# Mutational analysis of a nanobody against ClpS

The target is the ATP-dependent Clp protease adapter protein ClpS from a Spirochaetaceae bacterium.

Target sequence: MDNQFSTNSDVIFETNIQEPKKYQVVLLNDDYTTKEFVVEILTNIFYIDISEAVILMEKVHSKGQAVVGVYPYDIANTKATLAIQLARKNGFPLQCQLQEE

Starting nanobody, numbered sequentially along the chain: QVQLVESGGGLVQAGGSLRLSCAASGFTFSGANVYWYRQAPGKEREWVAAISAILGSTRYADSVKGRFTISRDNAKNTVYLQMNSLKPEDTAVYYCNVVAIDLGDELLDYWGQGTQVTVSA

Co-folded model of the target and the binder:
């Protein structure tokens, strides 16, 4: 048998596969969370290198918020929860939200 | 198996100094947020100092600021609390607390057994 049945099967499965929906994790500015702690969150939880994390922290400060990562729902929710948990452990009121992309 | 062992506590006269150590086994401090807490008899446990995982940023409770210094030595897998100008009010059991986030995005929260610090007048 030629390519047809294997290729058609692969094409059918490939065209029917839907990618999971992605969610943006949004970090919100506040008047109490320190800039150093924001950089710590970005590097420790979101794996952003320090130089990029500083730039992103300044964006949170100047624009009031920034997207810090994009993930499938379960990962996005877990990372947002971790950010909030670590913030509260350190006495900061940091807020973190999810937005569907 | 993770273990945290505090040491360096003891009896000291007011105005004296002690250095507490928190050594880990089964876990490395590089990548961990480390906290010192203390609890005096009949009181709630209170936060004393923190050092952050990545940046090494330090923070202190107002009651110890200027007298205590937290530091990390990753080569020795150890965190220290240098306590200077000790006061009777610093008498407590001191606890090391480690909070880390692993690659599976799990929050790890470990406590040591504590070390007694007694400051005599």

All structures and binding effects described here are computed, not measured.

## Contacts along the target's K79–N90 helix and at its E40

In trial 1, with Y35S+S57Y+N97D installed, the nanobody is predicted to be a far inferior binder. Originally, Y35 in CDR1 lies against target K89 and N90 and hydrogen-bonds to the latter, N97 in CDR3 bonds to target K89, and S57 grazes target E36. The variant has no reliable pose. Losing the Y35 ring may contribute, and the starting design remains the current lead.

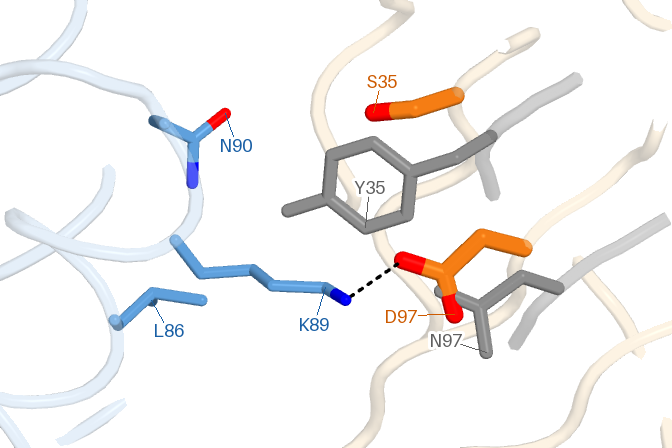
Y35S+N97D near target L86, K89 and N90, with old side chains gray, new ones orange and target residues blue. Each close-up shows one of several predicted models, with close polar atoms joined by dashes; the text follows the consensus of the predictions, so the two can differ.

Trial 2 tests Y35Q+D105W, and the predicted outcome is a large loss of affinity. The ring at binder position 35 is again removed, as is the charge that lets D105 in CDR3 form a salt bridge with target K79. Either could matter, but the new contacts cannot be placed with confidence.

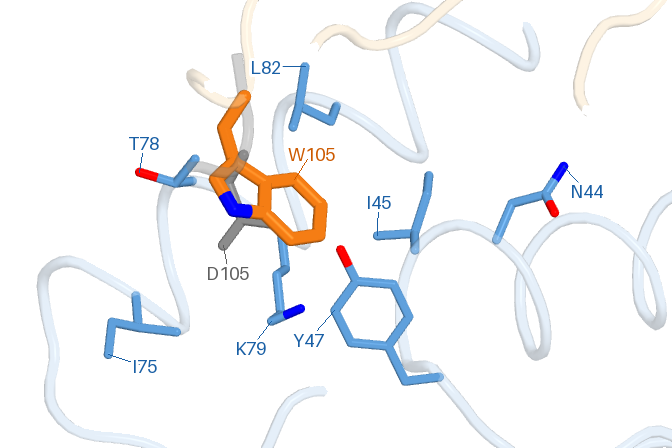
D105W among target residues including I75, T78, K79 and L82.

Carrying I54L+D105K in trial 3, the binder is expected to be severely impaired relative to the current lead. I54 in CDR2 normally rests on target E40, T43 and N44, and leucine alters its branching. Lysine would put a positive charge beside target K79, so repulsion is plausible, although no dependable complex emerges to show it.

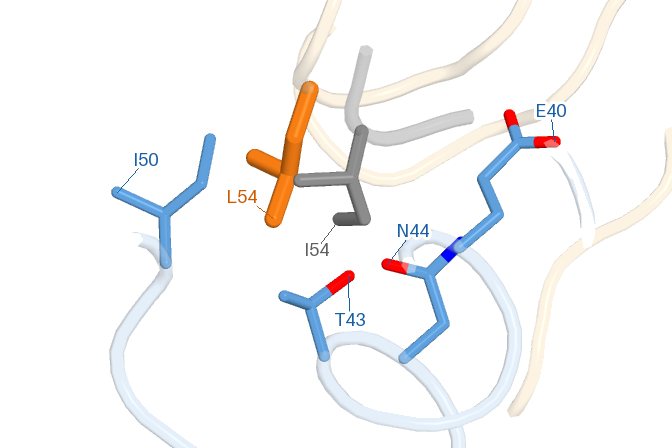
I54L beside target E40, T43, N44 and I50.

In trial 4, the computed affinity conferred by S52T+I54V+G104A roughly equals that of the current lead. Binder T52 keeps a hydroxyl and the hydrogen bond to target E40, V54 reproduces the isoleucine's contacts, and position 104 has no stable partner before or after. Binder D105 loses its packing against target K79. These conservative mutations are not carried forward.

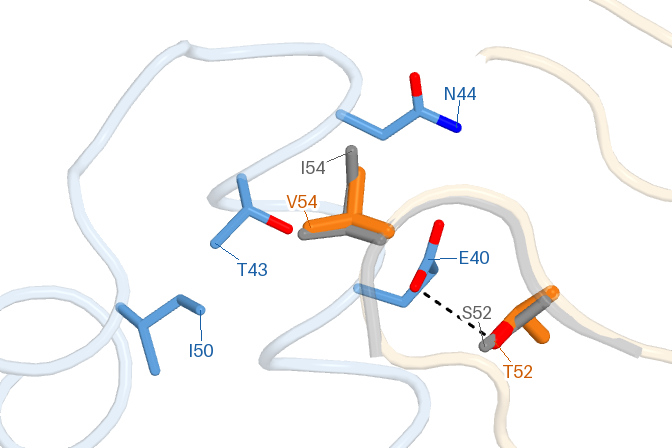
S52T+I54V with target E40, T43, N44 and I50.

With Y35Q+D102Q+L107F installed, trial 5 yields a much weaker predicted binder. Besides removing Y35, it enlarges L107, which sits against target L82 and Q85, and neutralizes D102, which only brushes target Y47. The resulting pose is uncertain, but a third setback involving binder Y35 suggests that this tyrosine matters.

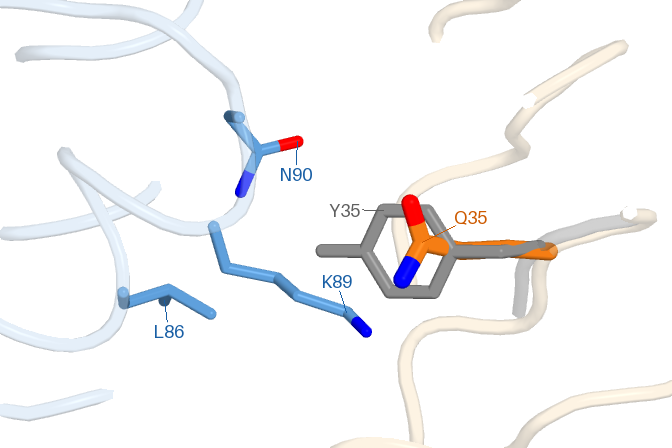
Y35Q superimposed on the current lead's pose, near target L86, K89 and N90.

Trial 6 introduces A53S+N97D+D105F, for a large predicted loss of affinity. Binder S53 hydrogen-bonds to target E40 and N44, where alanine offered only a backbone bond to E40. Binder D97 turns a hydrogen bond to target K89 into a salt bridge, and binder D109 adds another.

However, F105 touches target K79 without pairing with its charge, framework Y37 loses its bond to target K89, and binder L55 stops packing against target E40. The new polar contacts apparently fail to repay these losses.

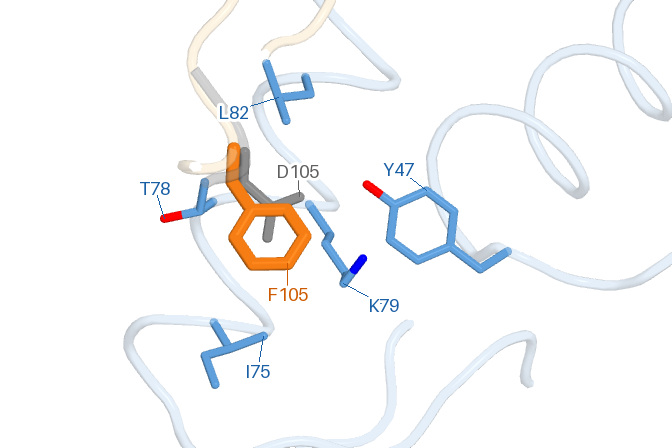
D105F facing target Y47, I75, T78, K79 and L82.

## CDR2 and the helix around target E40

Carrying I54R+L55M+D105Y in trial 7, the nanobody is greatly impaired in modelled binding. In the current lead, I54 and L55 both bond through their backbones to target E40, and L55 also covers target E36, V39 and I50. Longer side chains may fit poorly here, and tyrosine cannot keep the salt bridge to target K79. No trustworthy pose separates these explanations.

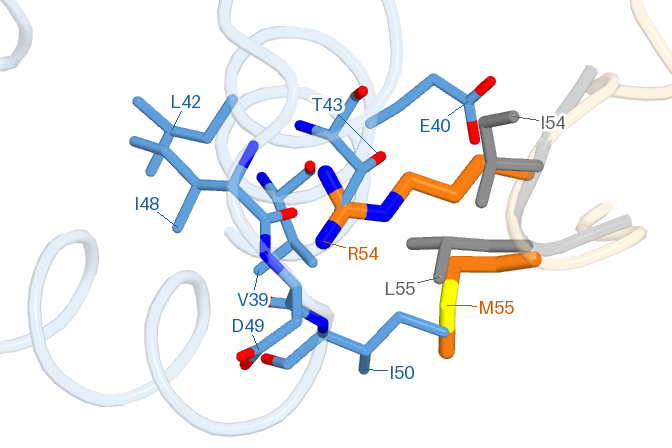
I54R+L55M overlaid on the current lead's pose, near target V39, E40, T43 and I50.

In trial 8, the predicted affinity conferred by S52T+S57T exceeds that of the current lead. Like the serines before them, T52 hydrogen-bonds to target E40 and T57 skims target E36. Elsewhere, binder V99 gains contact with target K89. Threonine's branched side chain may steady CDR2, but the local contacts do not explain the gain. This variant becomes the current lead.

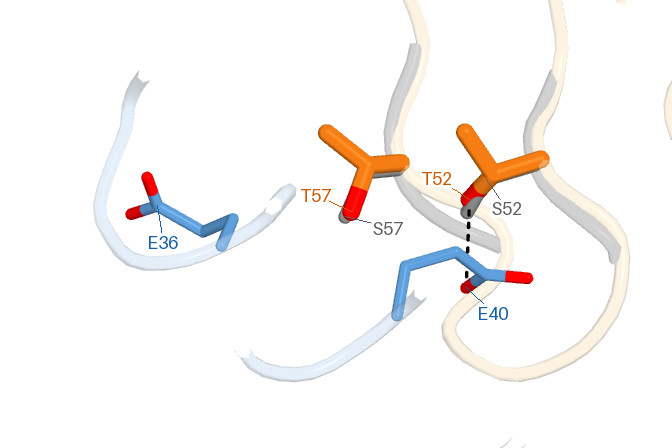
S52T+S57T beside target E36 and E40.

With L55Y+D102S+L107T installed in trial 9, the nanobody is expected to be a far poorer binder. Tyrosine may be too bulky for the leucine's place against target V39 and I50, while T107 offers less nonpolar surface toward target L82. Binder D102 had little contact to lose. Without a well-defined pose, these readings are tentative.

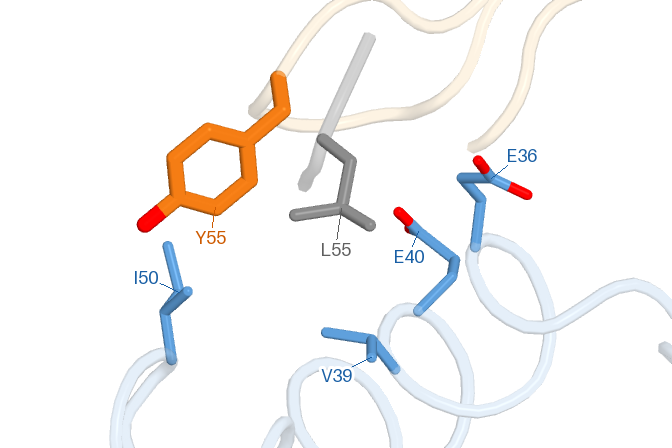
L55Y placed on the current lead's pose, with target E36, V39, E40 and I50.

## The CDR loops across both target helices

Trial 10 combines N33F+V99N+D102N, and the predicted outcome is a gain of affinity. Binder N33 scarcely reached the target, whereas F33 lies against target F37, E40 and L86, plausibly filling a gap. Binder N99 trades packing for a hydrogen bond to target K89, and N102 turns a marginal contact with target Y47 into a backbone hydrogen bond. Binder I54 exchanges target T43 and N44 for I50, and binder Y37 releases target K89. All three mutations are retained, their separate contributions unknown.

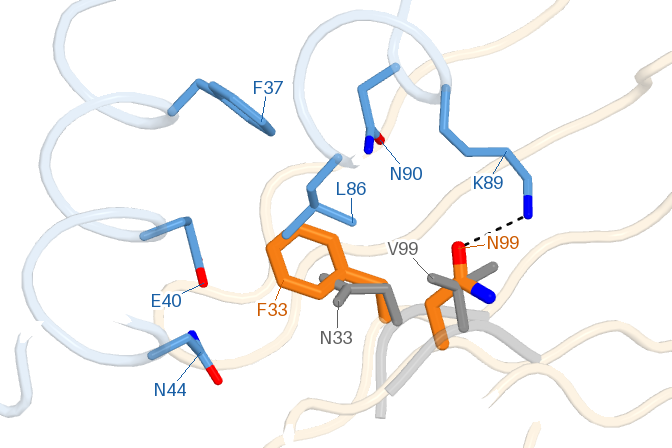
N33F+V99N with target F37, E40, N44, L86, K89 and N90.

Carrying F33H+I54H+R59T+D109H in trial 11, the binder is predicted to be heavily impaired. More polar histidines replace the hydrophobic F33 and I54, and threonine is probably too short to reproduce the hydrogen bonds from R59 to target N90. Binder D109 only grazed target K89. The variant cannot be positioned reliably and is dropped.

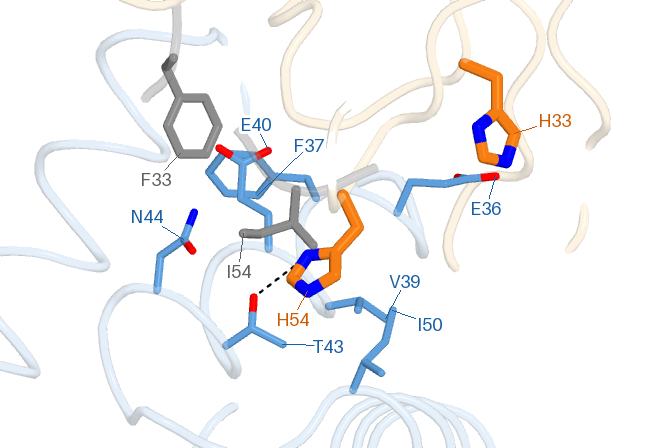
F33H+I54H near target F37, E40, T43, N44 and I50.

In trial 12, the modelled affinity conferred by I54T+G56N+L103P+G104A surpasses that of the current lead. Binder T54 keeps the backbone bond to target E40 and replaces the isoleucine's packing with hydrogen bonds to target E40, T43 and N44. A small hydroxyl side chain seems to suit this polar patch, though no variant isolates it. The other mutated positions still make little or no contact. Binder F33 swaps target F37 for N44, and binder D109 forms a salt bridge with target K89. All four mutations are kept.

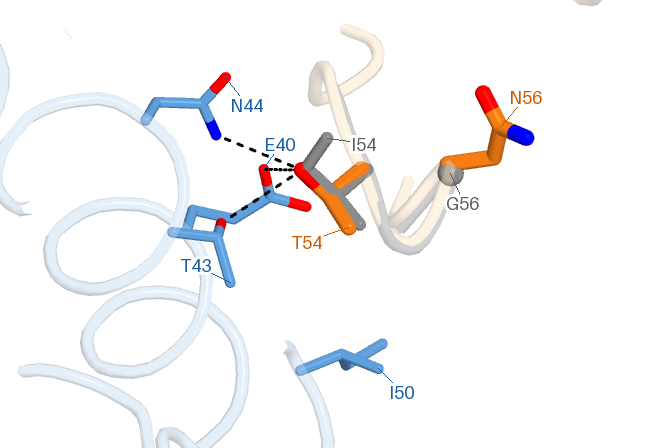
I54T+G56N beside target E40, T43, N44 and I50.

With F33M+T57S+R59D installed, trial 13 gives a far inferior binder in the prediction. Methionine removes the ring resting on target E40, N44 and L86, and a short, acidic aspartate is unlikely to bond to target N90 as arginine does. Binder T57 is peripheral. No credible pose results, and because positions 33 and 59 again change together, their effects cannot be separated.

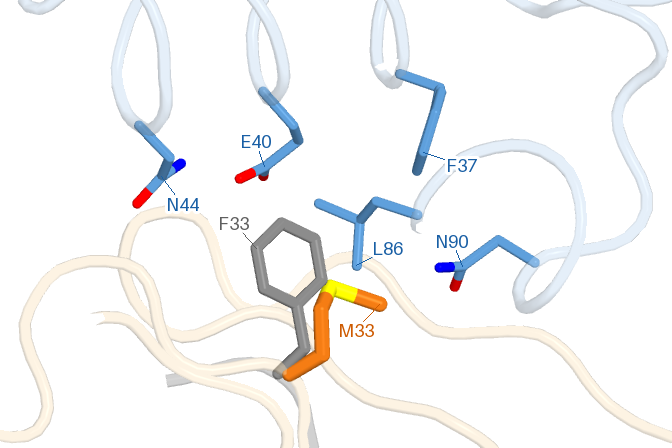
F33M superimposed on the current lead's pose, amid target F37, E40, N44, L86 and N90.

## CDR3 and the surface near target Y47

Trial 14 tests F29L+A100K+I101Y, and affinity is predicted to rise. Binder I101 touched target I45, whereas the larger Y101 spans target I45, L82 and L86 and makes a backbone hydrogen bond to target Y47. Binder P103 settles against target Y47 and T54 against target T43, although the D109 salt bridge is lost. Positions 29 and 100 still lack stable contacts, so the tyrosine's wider hydrophobic coverage is the likeliest cause. This variant becomes the current lead.

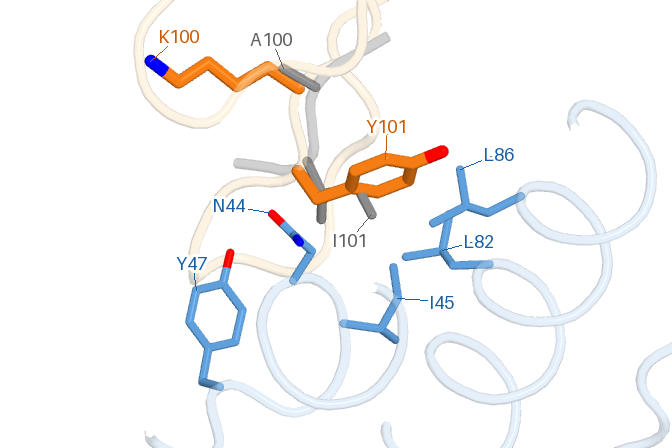
A100K+I101Y with target N44, I45, Y47, L82 and L86.

Carrying L55R+T57K+N102F+P103M in trial 15, the nanobody is sharply impaired in computed binding. Arginine brings charge to a site where leucine lay against target E36, V39 and E40, and lysine adds more nearby. Replacing N102 and the rigid P103 may also reshape the loop that meets target Y47. The new contacts are unresolved, and the current lead stands.

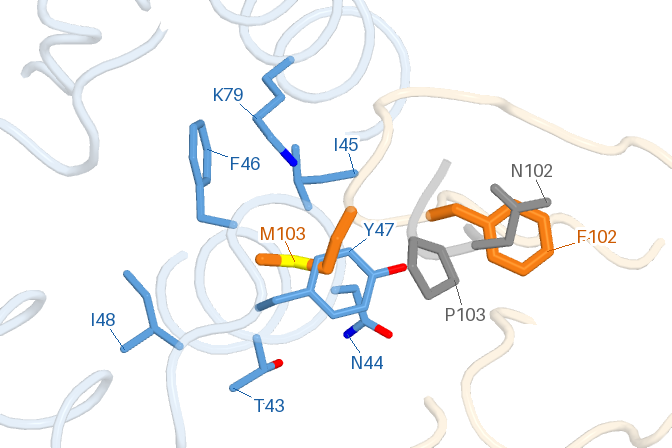
N102F+P103M overlaid on the current lead's pose, near target I45, F46, Y47 and K79.

In trial 16, the predicted affinity conferred by T54I+K100A+Y101I+D105G trails that of the current lead. Binder I54 lacks the threonine's side-chain hydrogen bonds, I101 retains only target L82, and G105 gives up the salt bridge to target K79. Position 100 still has no steady partner. Binder N102 and P103 also lose hold of target Y47, and added packing by binder F33 and L107 apparently does not compensate. The mutations are discarded.

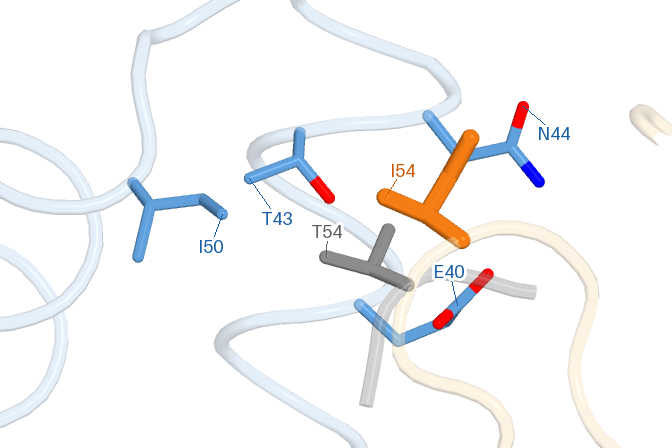
T54I next to target E40, T43, N44 and I50.

## The complete interface

The best design comes from trial 14 and is predicted to bind far better than the starting nanobody. It carries F29L+N33F+S52T+I54T+G56N+S57T+V99N+A100K+I101Y+D102N+L103P+G104A.

Final sequence: QVQLVESGGGLVQAGGSLRLSCAASGFTLSGAFVYWYRQAPGKEREWVAAITATLNTTRYADSVKGRFTISRDNAKNTVYLQMNSLKPEDTAVYYCNVNKYNPADELLDYWGQGTQVTVSA

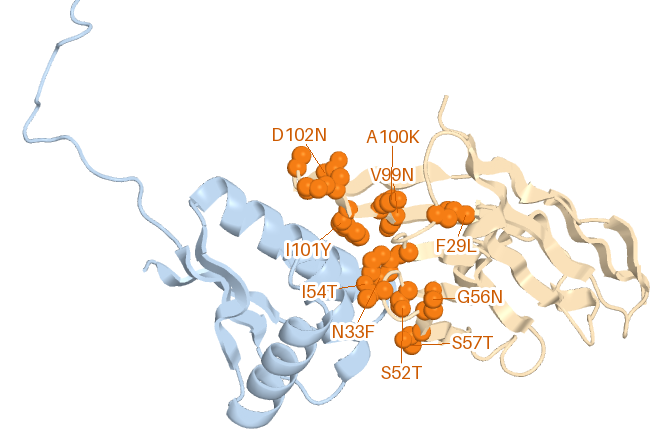
The final complex, with the target pale blue, the binder pale orange and side chains that differ from the start as orange spheres.

The predictions favor a compact CDR2 that surrounds target E40 with hydrogen bonds, using threonines at 52 and 54 and the backbone of 53–55, with L55 against target V39. They also favor aromatic rings at binder 33, 35 and 101, which together cover target I45, L82, L86, K89 and N90. Polar partners complete the site: binder N97 and N99 for target K89, R59 for target N90, and an acidic D105 for target K79, while binder N102 and P103 hold target Y47.

The predictions disfavor removing the rings at binder 33 or 35, losing the charges at 59 or 105, and placing long or bulky side chains at 54 or 55. Because every trial combines mutations, each of these preferences is an inference.